# Reshaping a minibinder's interface with a mannose-6-phosphate isomerase domain protein

The target is a bacterial mannose-6-phosphate isomerase type II C-terminal domain-containing protein.

Target sequence: MMNKIQKPWGHEEIWAQTSNYVGKILVINKGHQLSYQYHQKKEETILVLEGLLEVEFEKSGKREKKILKPGNTFHNPPLQKHRFTALENCRLVEVSTPHLDDVIRLEDNYGRTAE

Starting binder: QKKLVFEVDLNEPDPNALLEQYVYVAVAYERRGQYDEAIRVIKELIERAKGKDDEFSKFMLAHAKVALAALEREKREAEAAAQQ

Predicted starting complex, target first:
Amino acid sequence: MMNKIQKPWGHEEIWAQTSNYVGKILVINKGHQLSYQYHQKKEETILVLEGLLEVEFEKSGKREKKILKPGNTFHNPPLQKHRFTALENCRLVEVSTPHLDDVIRLEDNYGRTAE
Amino acid sequence: QKKLVFEVDLNEPDPNALLEQYVYVAVAYERRGQYDEAIRVIKELIERAKGKDDEFSKFMLAHAKVALAALEREKREAEAAAQQ
């Protein structure tokens, strides 16, 4: 069963969860963004289903941006700092390792960096 | 039960990308429960990042120290569970 989890930028829907993996849908409202964040153990890959997504990330010490369209994917290994911004209303599929609480927020427009 | 070997590519010319590989290899060993191997790899990461002044190396060193403590705890927990 899918569970909706409300977020300041939209919502998440968990559609799969086992001891080995988690599958989520992320719905990000146009003009909103997730935290600039990284994970200590969690590894994830997203697939854009709908919209236009800006991904800001840091790889090997270099901060970069990409624009993703439907069908594009993006991989976040552990420790890769990243942020998703919806340039249009976005729907993403995320698959990940089962580290649900593993997030460290570096920058957050919604005041959550103390978490 | 078969142990796998994961390796860091020491021919990697970007020193920051090399540090990233140590993390990926350690996580691969951890996911398999090969904790001694994961710990060895994290200790090597610490040695390679230690003493460097750039922000990326400092970030990686801080992570490696936390990861080492967590891996040592996971190893003890796995050993305790196996005795039950």
């Amino acid at each position: 069963m899918m569970n909706k989890i409300q977020k300041p930028w939209g919502h998440e829907e968990i559609w799969a969860q086992t001891s080995n993996y988690v599958g989520k849908i992320l719905v990000i409202n146009k003009g909103h963004q997730l935290s600039y964040q990284y994970h200590q153990k969690k590894e994830e890959t997203i697939l854009v289903l709908e919209g236009l997504l800006e991904v800001e990330f840091e790889k090997s010490g270099k901060r970069e941006k990409k624009i993703l369209k439907p069908g594009n994917t993006f991989h976040n290994p552990p420790l890769q700092k990243h942020r998703f911004t919806a340039l249009e209303n976005c729907r993403l599929v995320e698959v990940s390792t089962p580290h649900l609480d593993d997030v460290i927020r570096l920058e957050d427009n919604y005041g959550r960096t103390a978490e | 039960q078969k142990k796998l070997v994961f390796e860091v590519d020491l021919n990697e010319p970007d020193p920051n990308a090399l540090l990233e590989q140590y993390v990926y290899v350690a996580v691969a060993y951890e996911r398999r429960g090969q904790y001694d191997e994961a710990i060895r790899v994290i200790k090597e990461l610490i040695e390679r990042a230690k003493g460097k002044d750039d922000e990326f190396s400092k970030f990686m060193l801080a992570h490696a120290k936390v990861a080492l403590a967590a891996l040592e705890r996971e190893k003890r927990e796995a050993e305790a569970a196996a005795q039950q």

All structures and binding outcomes here come from computation, and none has been measured.

## Around the target's S60 loop

R32→N with F56→Y on this target: probable impairment, and a large one. In the starting design, our reference, binder F56 on helix 3 lies against target S60 and G61, while R32 on helix 1 has no lasting partner. Glycine has no side chain, so a flat ring can get close to the loop backbone there. The mutant cannot be placed reliably on the target, leaving no new contacts to explain the loss.

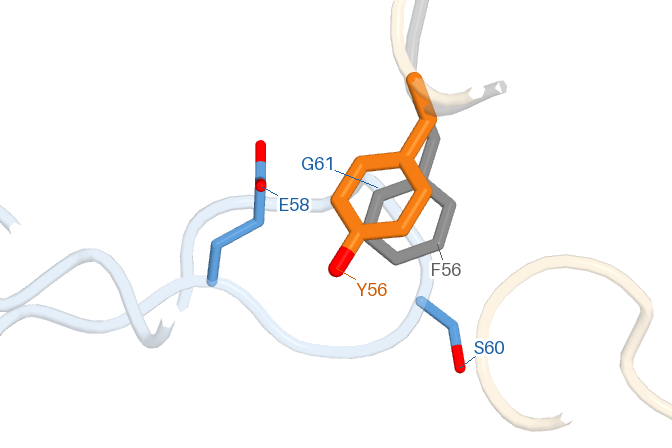
Binder F56→Y near target E58, S60 and G61, with the old side chain gray, the new one orange and target residues blue. The close-ups each come from a single predicted structure, whose polar contacts are dashed; a bond that most other predictions lack is treated as absent in the text.

Predicted binding, given A17→V and F56→Y, drops sharply. Binder A17 on helix 1 only grazes target S60, so both replacements add a little bulk near the same loop. No convincing complex forms, and their effects cannot be separated.

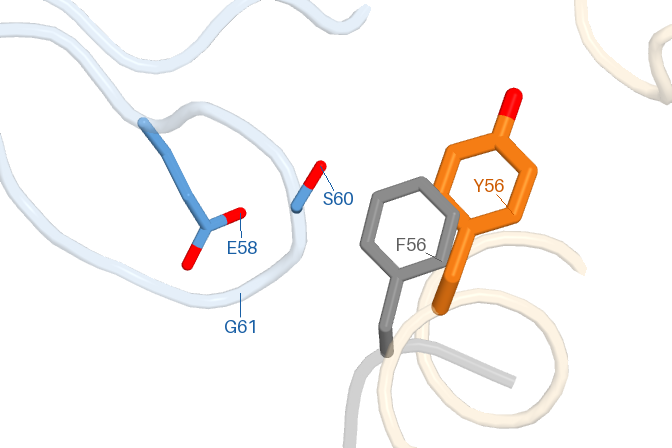
Binder F56→Y beside target E58, S60 and G61.

E20→R with F59→W: a much worse binder in the prediction, with no settled position. Binder E20 on helix 1 hydrogen-bonds to the side chain and backbone of target S60, and binder F59 on helix 3 nestles among target Y38, L79 and K81. Arginine cannot accept hydrogen bonds as a carboxylate does, and tryptophan needs more room than phenylalanine. Either could account for the loss.

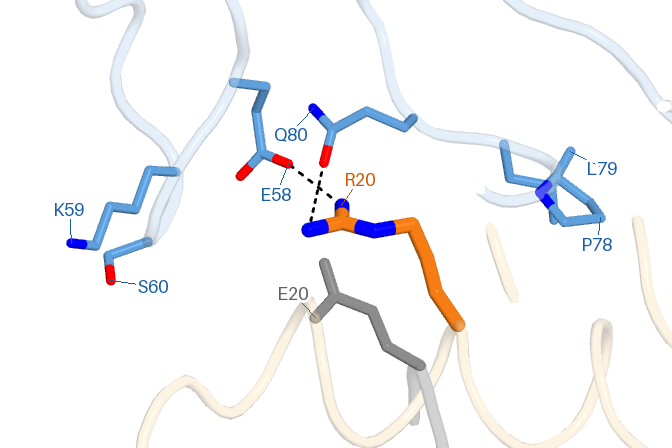
Binder E20→R with target E58, K59, S60, P78, L79 and Q80.

V5→T, F56→Y and H63→Y on this target: probable severe impairment. Binder V5 is a loop residue without a regular contact, whereas H63 on helix 3 rests on target Q40 and L79. Two contacting rings grow at once, but without a dependable complex the cause stays open.

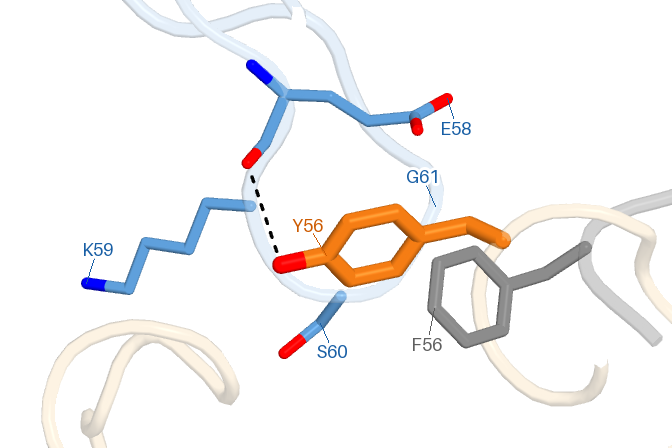
Binder F56→Y alongside target E58, K59, S60 and G61.

Modelled binding, given V8→I and F56→Y, falls far below the reference. Binder V8 sits in a loop with no persistent hold on the target, and isoleucine adds just one carbon. Both replacements look conservative, yet the binding arrangement becomes uncertain, and the old contacts do not say why.

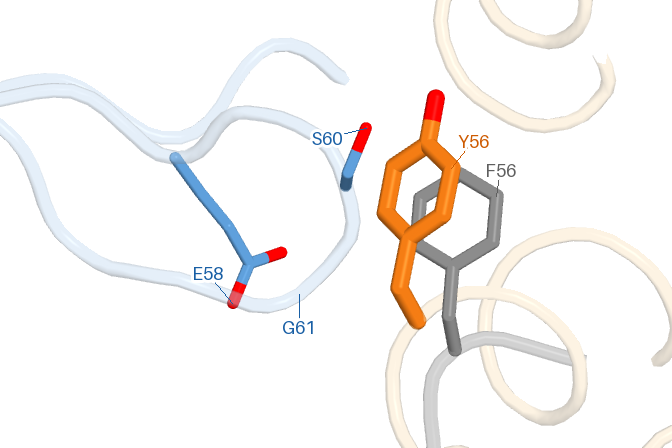
Target E58, S60 and G61 around binder F56→Y.

F56→Y with A70→N: a far worse predicted binder, again without a clear placement. Binder A70 on helix 3 has no steady partner in the reference. The tyrosine recurs in several of these losses, which suggests the starting design accommodates it poorly, although it has not been tried alone.

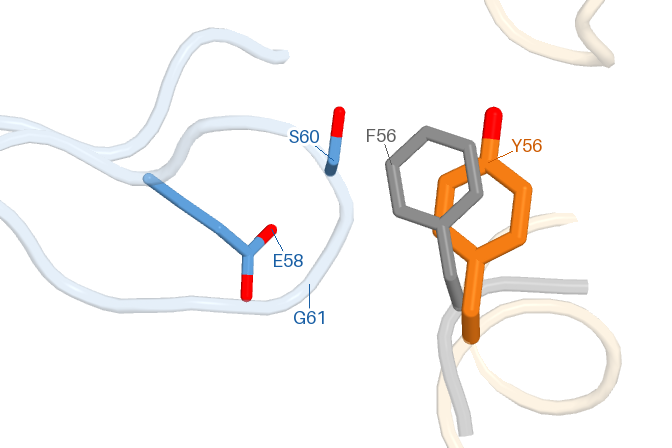
Binder F56→Y next to target E58, S60 and G61.

## The target's K41 and E43, and the rings of binder helix 3

E30→Q with E74→V on this target: probable impairment, by a wide margin. Binder E30 on helix 1 and E74 on helix 3 each form a salt bridge with target K41. Glutamine keeps roughly the shape of glutamate without its charge, and valine keeps neither. The mutant finds no reliable seat, plausibly because the lysine has lost its acidic partners.

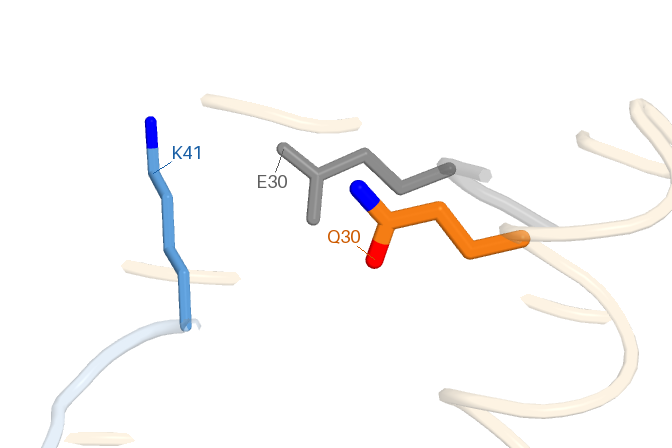
Binder E30→Q with target K41.

Expected binding, given R31→M and F59→S, drops steeply. Binder R31 on helix 1 lies along target E43 and pairs with its charge, which methionine cannot do. Serine at binder position 59 gives up the ring that covers target Y38, L79 and K81. Lost charge, lost packing or both may be why no well-defined complex remains.

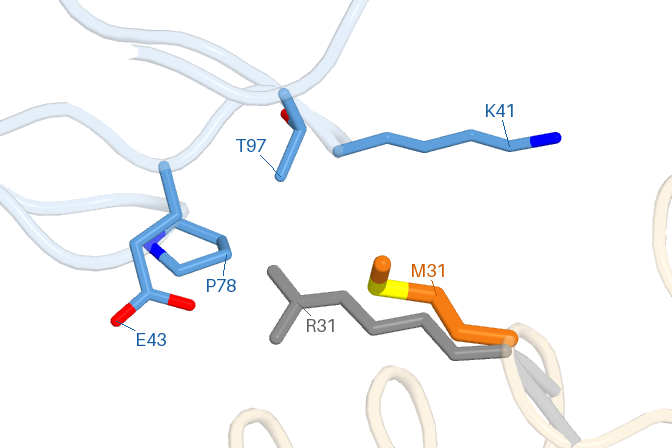
Binder R31→M with target K41, E43, P78 and T97.

V8→I, F56→Y and H63→Y: a much worse binder, as computed. The reference's rings meet target S60 and G61 from position 56, and target Q40 and L79 from position 63, but the mutant's contacts cannot be trusted. Adding H63→Y does not rescue the earlier V8→I and F56→Y pair.

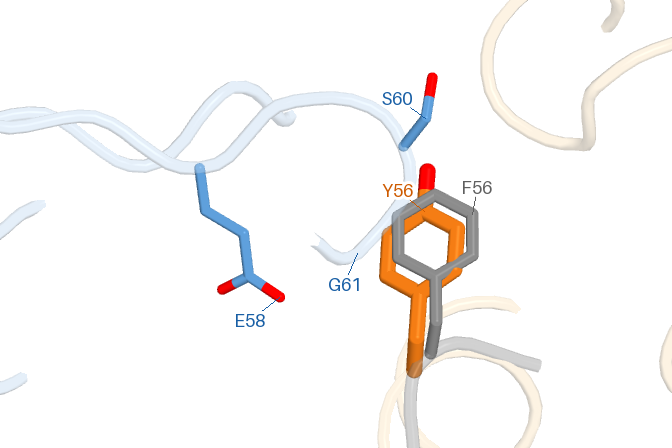
Binder F56→Y shown with target E58, S60 and G61.

N16→T, F56→S and E74→Y on this target: probable heavy impairment. Binder N16 on helix 1 hydrogen-bonds to the backbone of target S60, which the shorter threonine may not reach. Serine removes the ring from that same loop, and tyrosine takes a negative charge away from target K41. Any of these could unsettle the complex, and the starting design is still the reference.

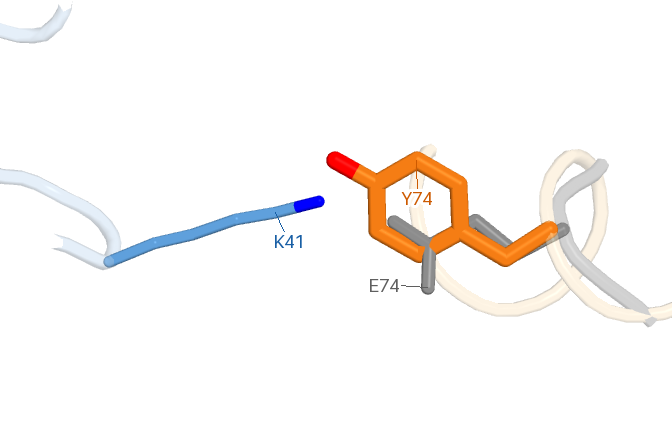
Binder E74→Y with target K41.

## The target's Q40 and S60 loops

Predicted binding, given R32→N and H63→Y, rises. Binder position 32 has no lasting contact before or after. Binder Y63 keeps the histidine's packing against target Q40 and L79, and adds hydrogen bonds from its side chain to the Q40 backbone and between its own backbone and Q40. Binder V66 now leans on that glutamine too.

The longer, hydroxyl-tipped ring plausibly fastens helix 3 to this loop. Still, both replacements have appeared in losing mutants alongside F56→Y, and neither is isolated here. Both carry forward in the new reference.

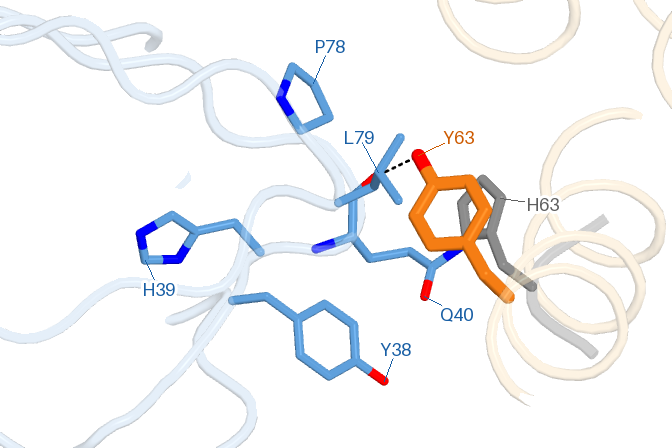
Binder H63→Y among target Y38, H39, Q40, P78 and L79.

A17→Q, F56→W and E74→N: a far worse binder in the model, with no credible placement. Glutamine and tryptophan put larger side chains by target S60 and G61, while asparagine cannot keep the salt bridge from binder position 74 to target K41. Crowding and lost charge are both reasonable suspects.

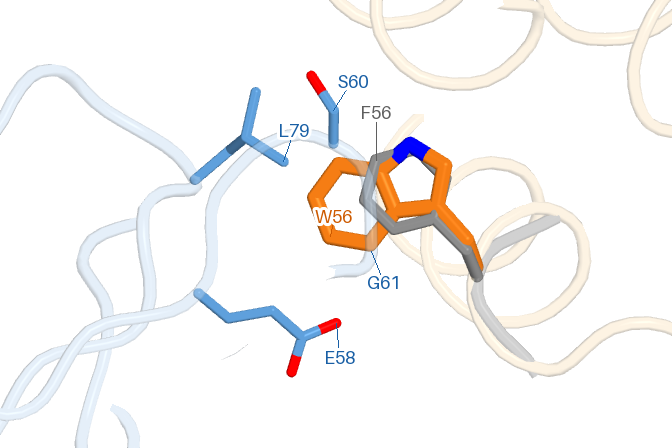
Binder F56→W with target E58, S60, G61 and L79.

A17→V with A70→N on this target: probable improvement. Binder V17 only brushes target S60, as the alanine does in the reference. At binder position 70, a faint touch on target K41 gives way to an equally faint one on target Q40. Such marginal contacts do not explain the gain. This mutant becomes the reference, retaining N32 and Y63.

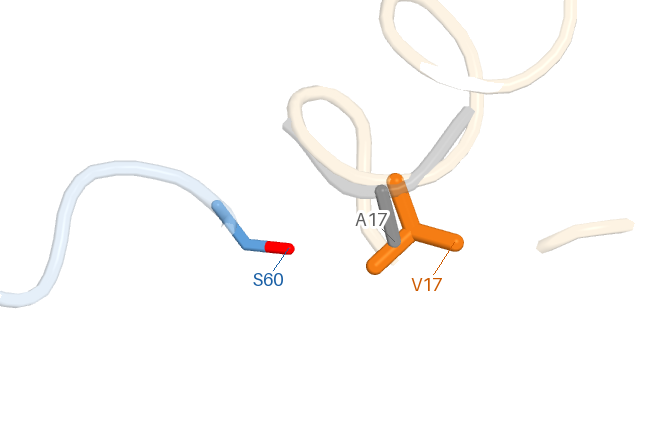
Binder A17→V beside target S60.

Computed binding, given V5→T, A28→G and F56→Y, goes up, and all three replacements are kept. Neither binder position 5 nor position 28 on helix 1 holds the target before or after. Binder Y56 still covers target S60 and G61 and now extends to E58 in the adjoining strand. Elsewhere, binder Y24 gains packing against target P78.

This is the same tyrosine that features in so many earlier losses. Indeed, V5→T, F56→Y and H63→Y fare badly together on the starting design, yet all are present here. The difference lies among binder V17, G28, N32 and N70, which may let the helices settle so that the longer ring fits.

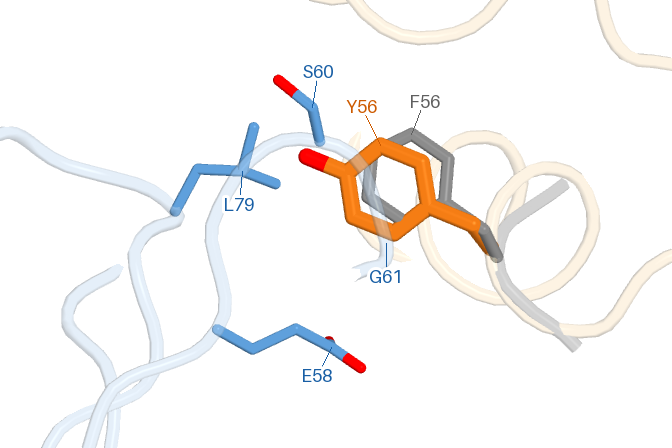
Binder F56→Y with target E58, S60, G61 and L79.

## Polar contacts at target S60, E43 and Q40

E20→G with R31→S on this target: probable major impairment. Glycine removes the side chain that hydrogen-bonds to target S60 and may also loosen helix 1. Serine has neither the length nor the charge to pair with target E43. With both sites changed, the binder has no well-determined position.

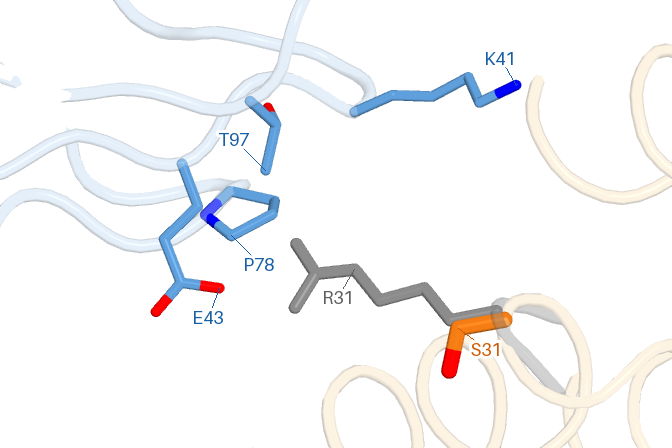
Binder R31→S with target K41, E43, P78 and T97.

Modelled binding, given N16→A and Y63→F, plunges. The binder loses the amide that bonds to the backbone of target S60 and the hydroxyl that reaches the backbone of target Q40. No dependable complex emerges, which suggests these polar groups matter. The starting design docks without that hydroxyl, however, so its loss need not be the whole story.

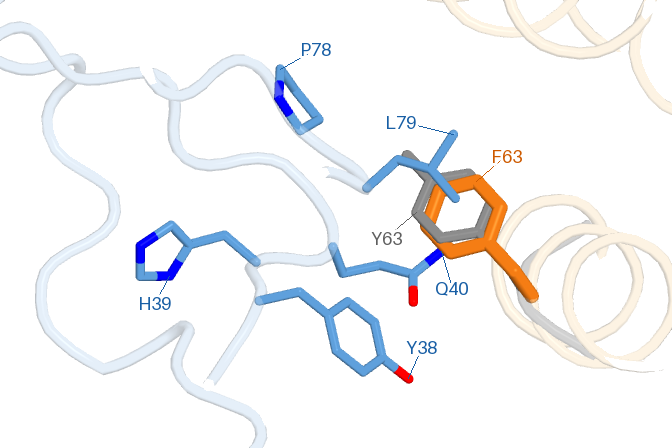
Binder Y63→F among target Y38, H39, Q40, P78 and L79.

R31→K with V66→A: a much worse predicted binder, whose placement is unresolved. Lysine keeps the positive charge but lacks the broad, flat group that arginine offers target E43. Alanine trims the helix 3 side chain that rests on target Q40. Keeping the charge is not enough in this pair, though either replacement could be responsible.

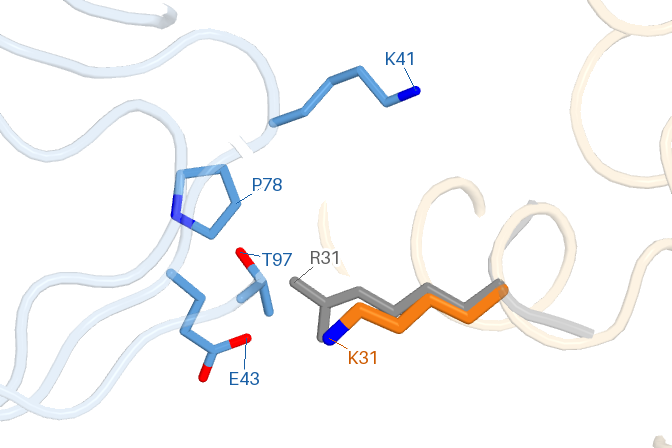
Binder R31→K with target K41, E43, P78 and T97.

## The interface as a whole

The best design carries V5→T, A17→V, A28→G, R32→N, F56→Y, H63→Y and A70→N. It is predicted to bind far better than the start, with a confidently modelled interface.

Final binder: QKKLTFEVDLNEPDPNVLLEQYVYVAVGYERNGQYDEAIRVIKELIERAKGKDDEYSKFMLAYAKVALANLEREKREAEAAAQQ

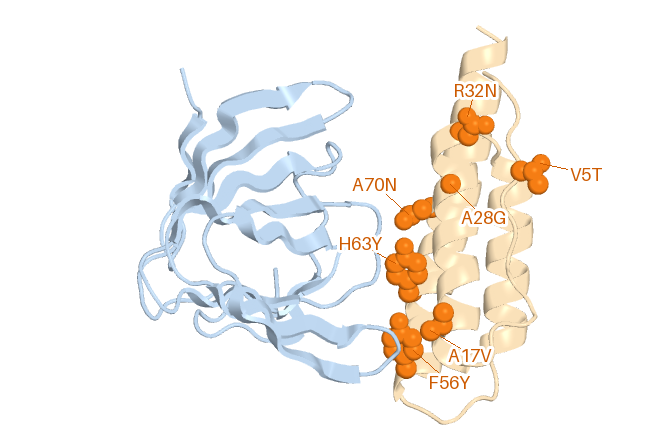
The whole final complex, with the target pale blue, the binder pale orange and side chains that differ from the start as orange spheres.

The predictions favor a nonpolar patch around target L79, supplied by binder V23, F59, M60 and Y63. Tyrosine at binder position 63 also hydrogen-bonds to target Q40, with binder V66 packed alongside. Binder Y24 lies on target P77 and P78 and bonds to the P78 backbone. Binder positions 23, 24 and 60 are never varied, so the case for them is structural only.

Around that patch, the favored design holds target S60 with the amide of binder N16 and the carboxylate of E20. It offers acids at positions 30 and 74 to target K41, and arginine at 31 to target E43. Binder position 56 lays a ring over target S60 and G61: phenylalanine in the starting context, with tyrosine favored only in the company of the other retained replacements.

The predictions argue against combinations that neutralize those charges, strip the hydrogen-bonding groups, or put serine or tryptophan at binder position 56 or 59. Every mutant changes several residues, so treat these as preferences of whole combinations, and expect a replacement's value to depend on the design that receives it.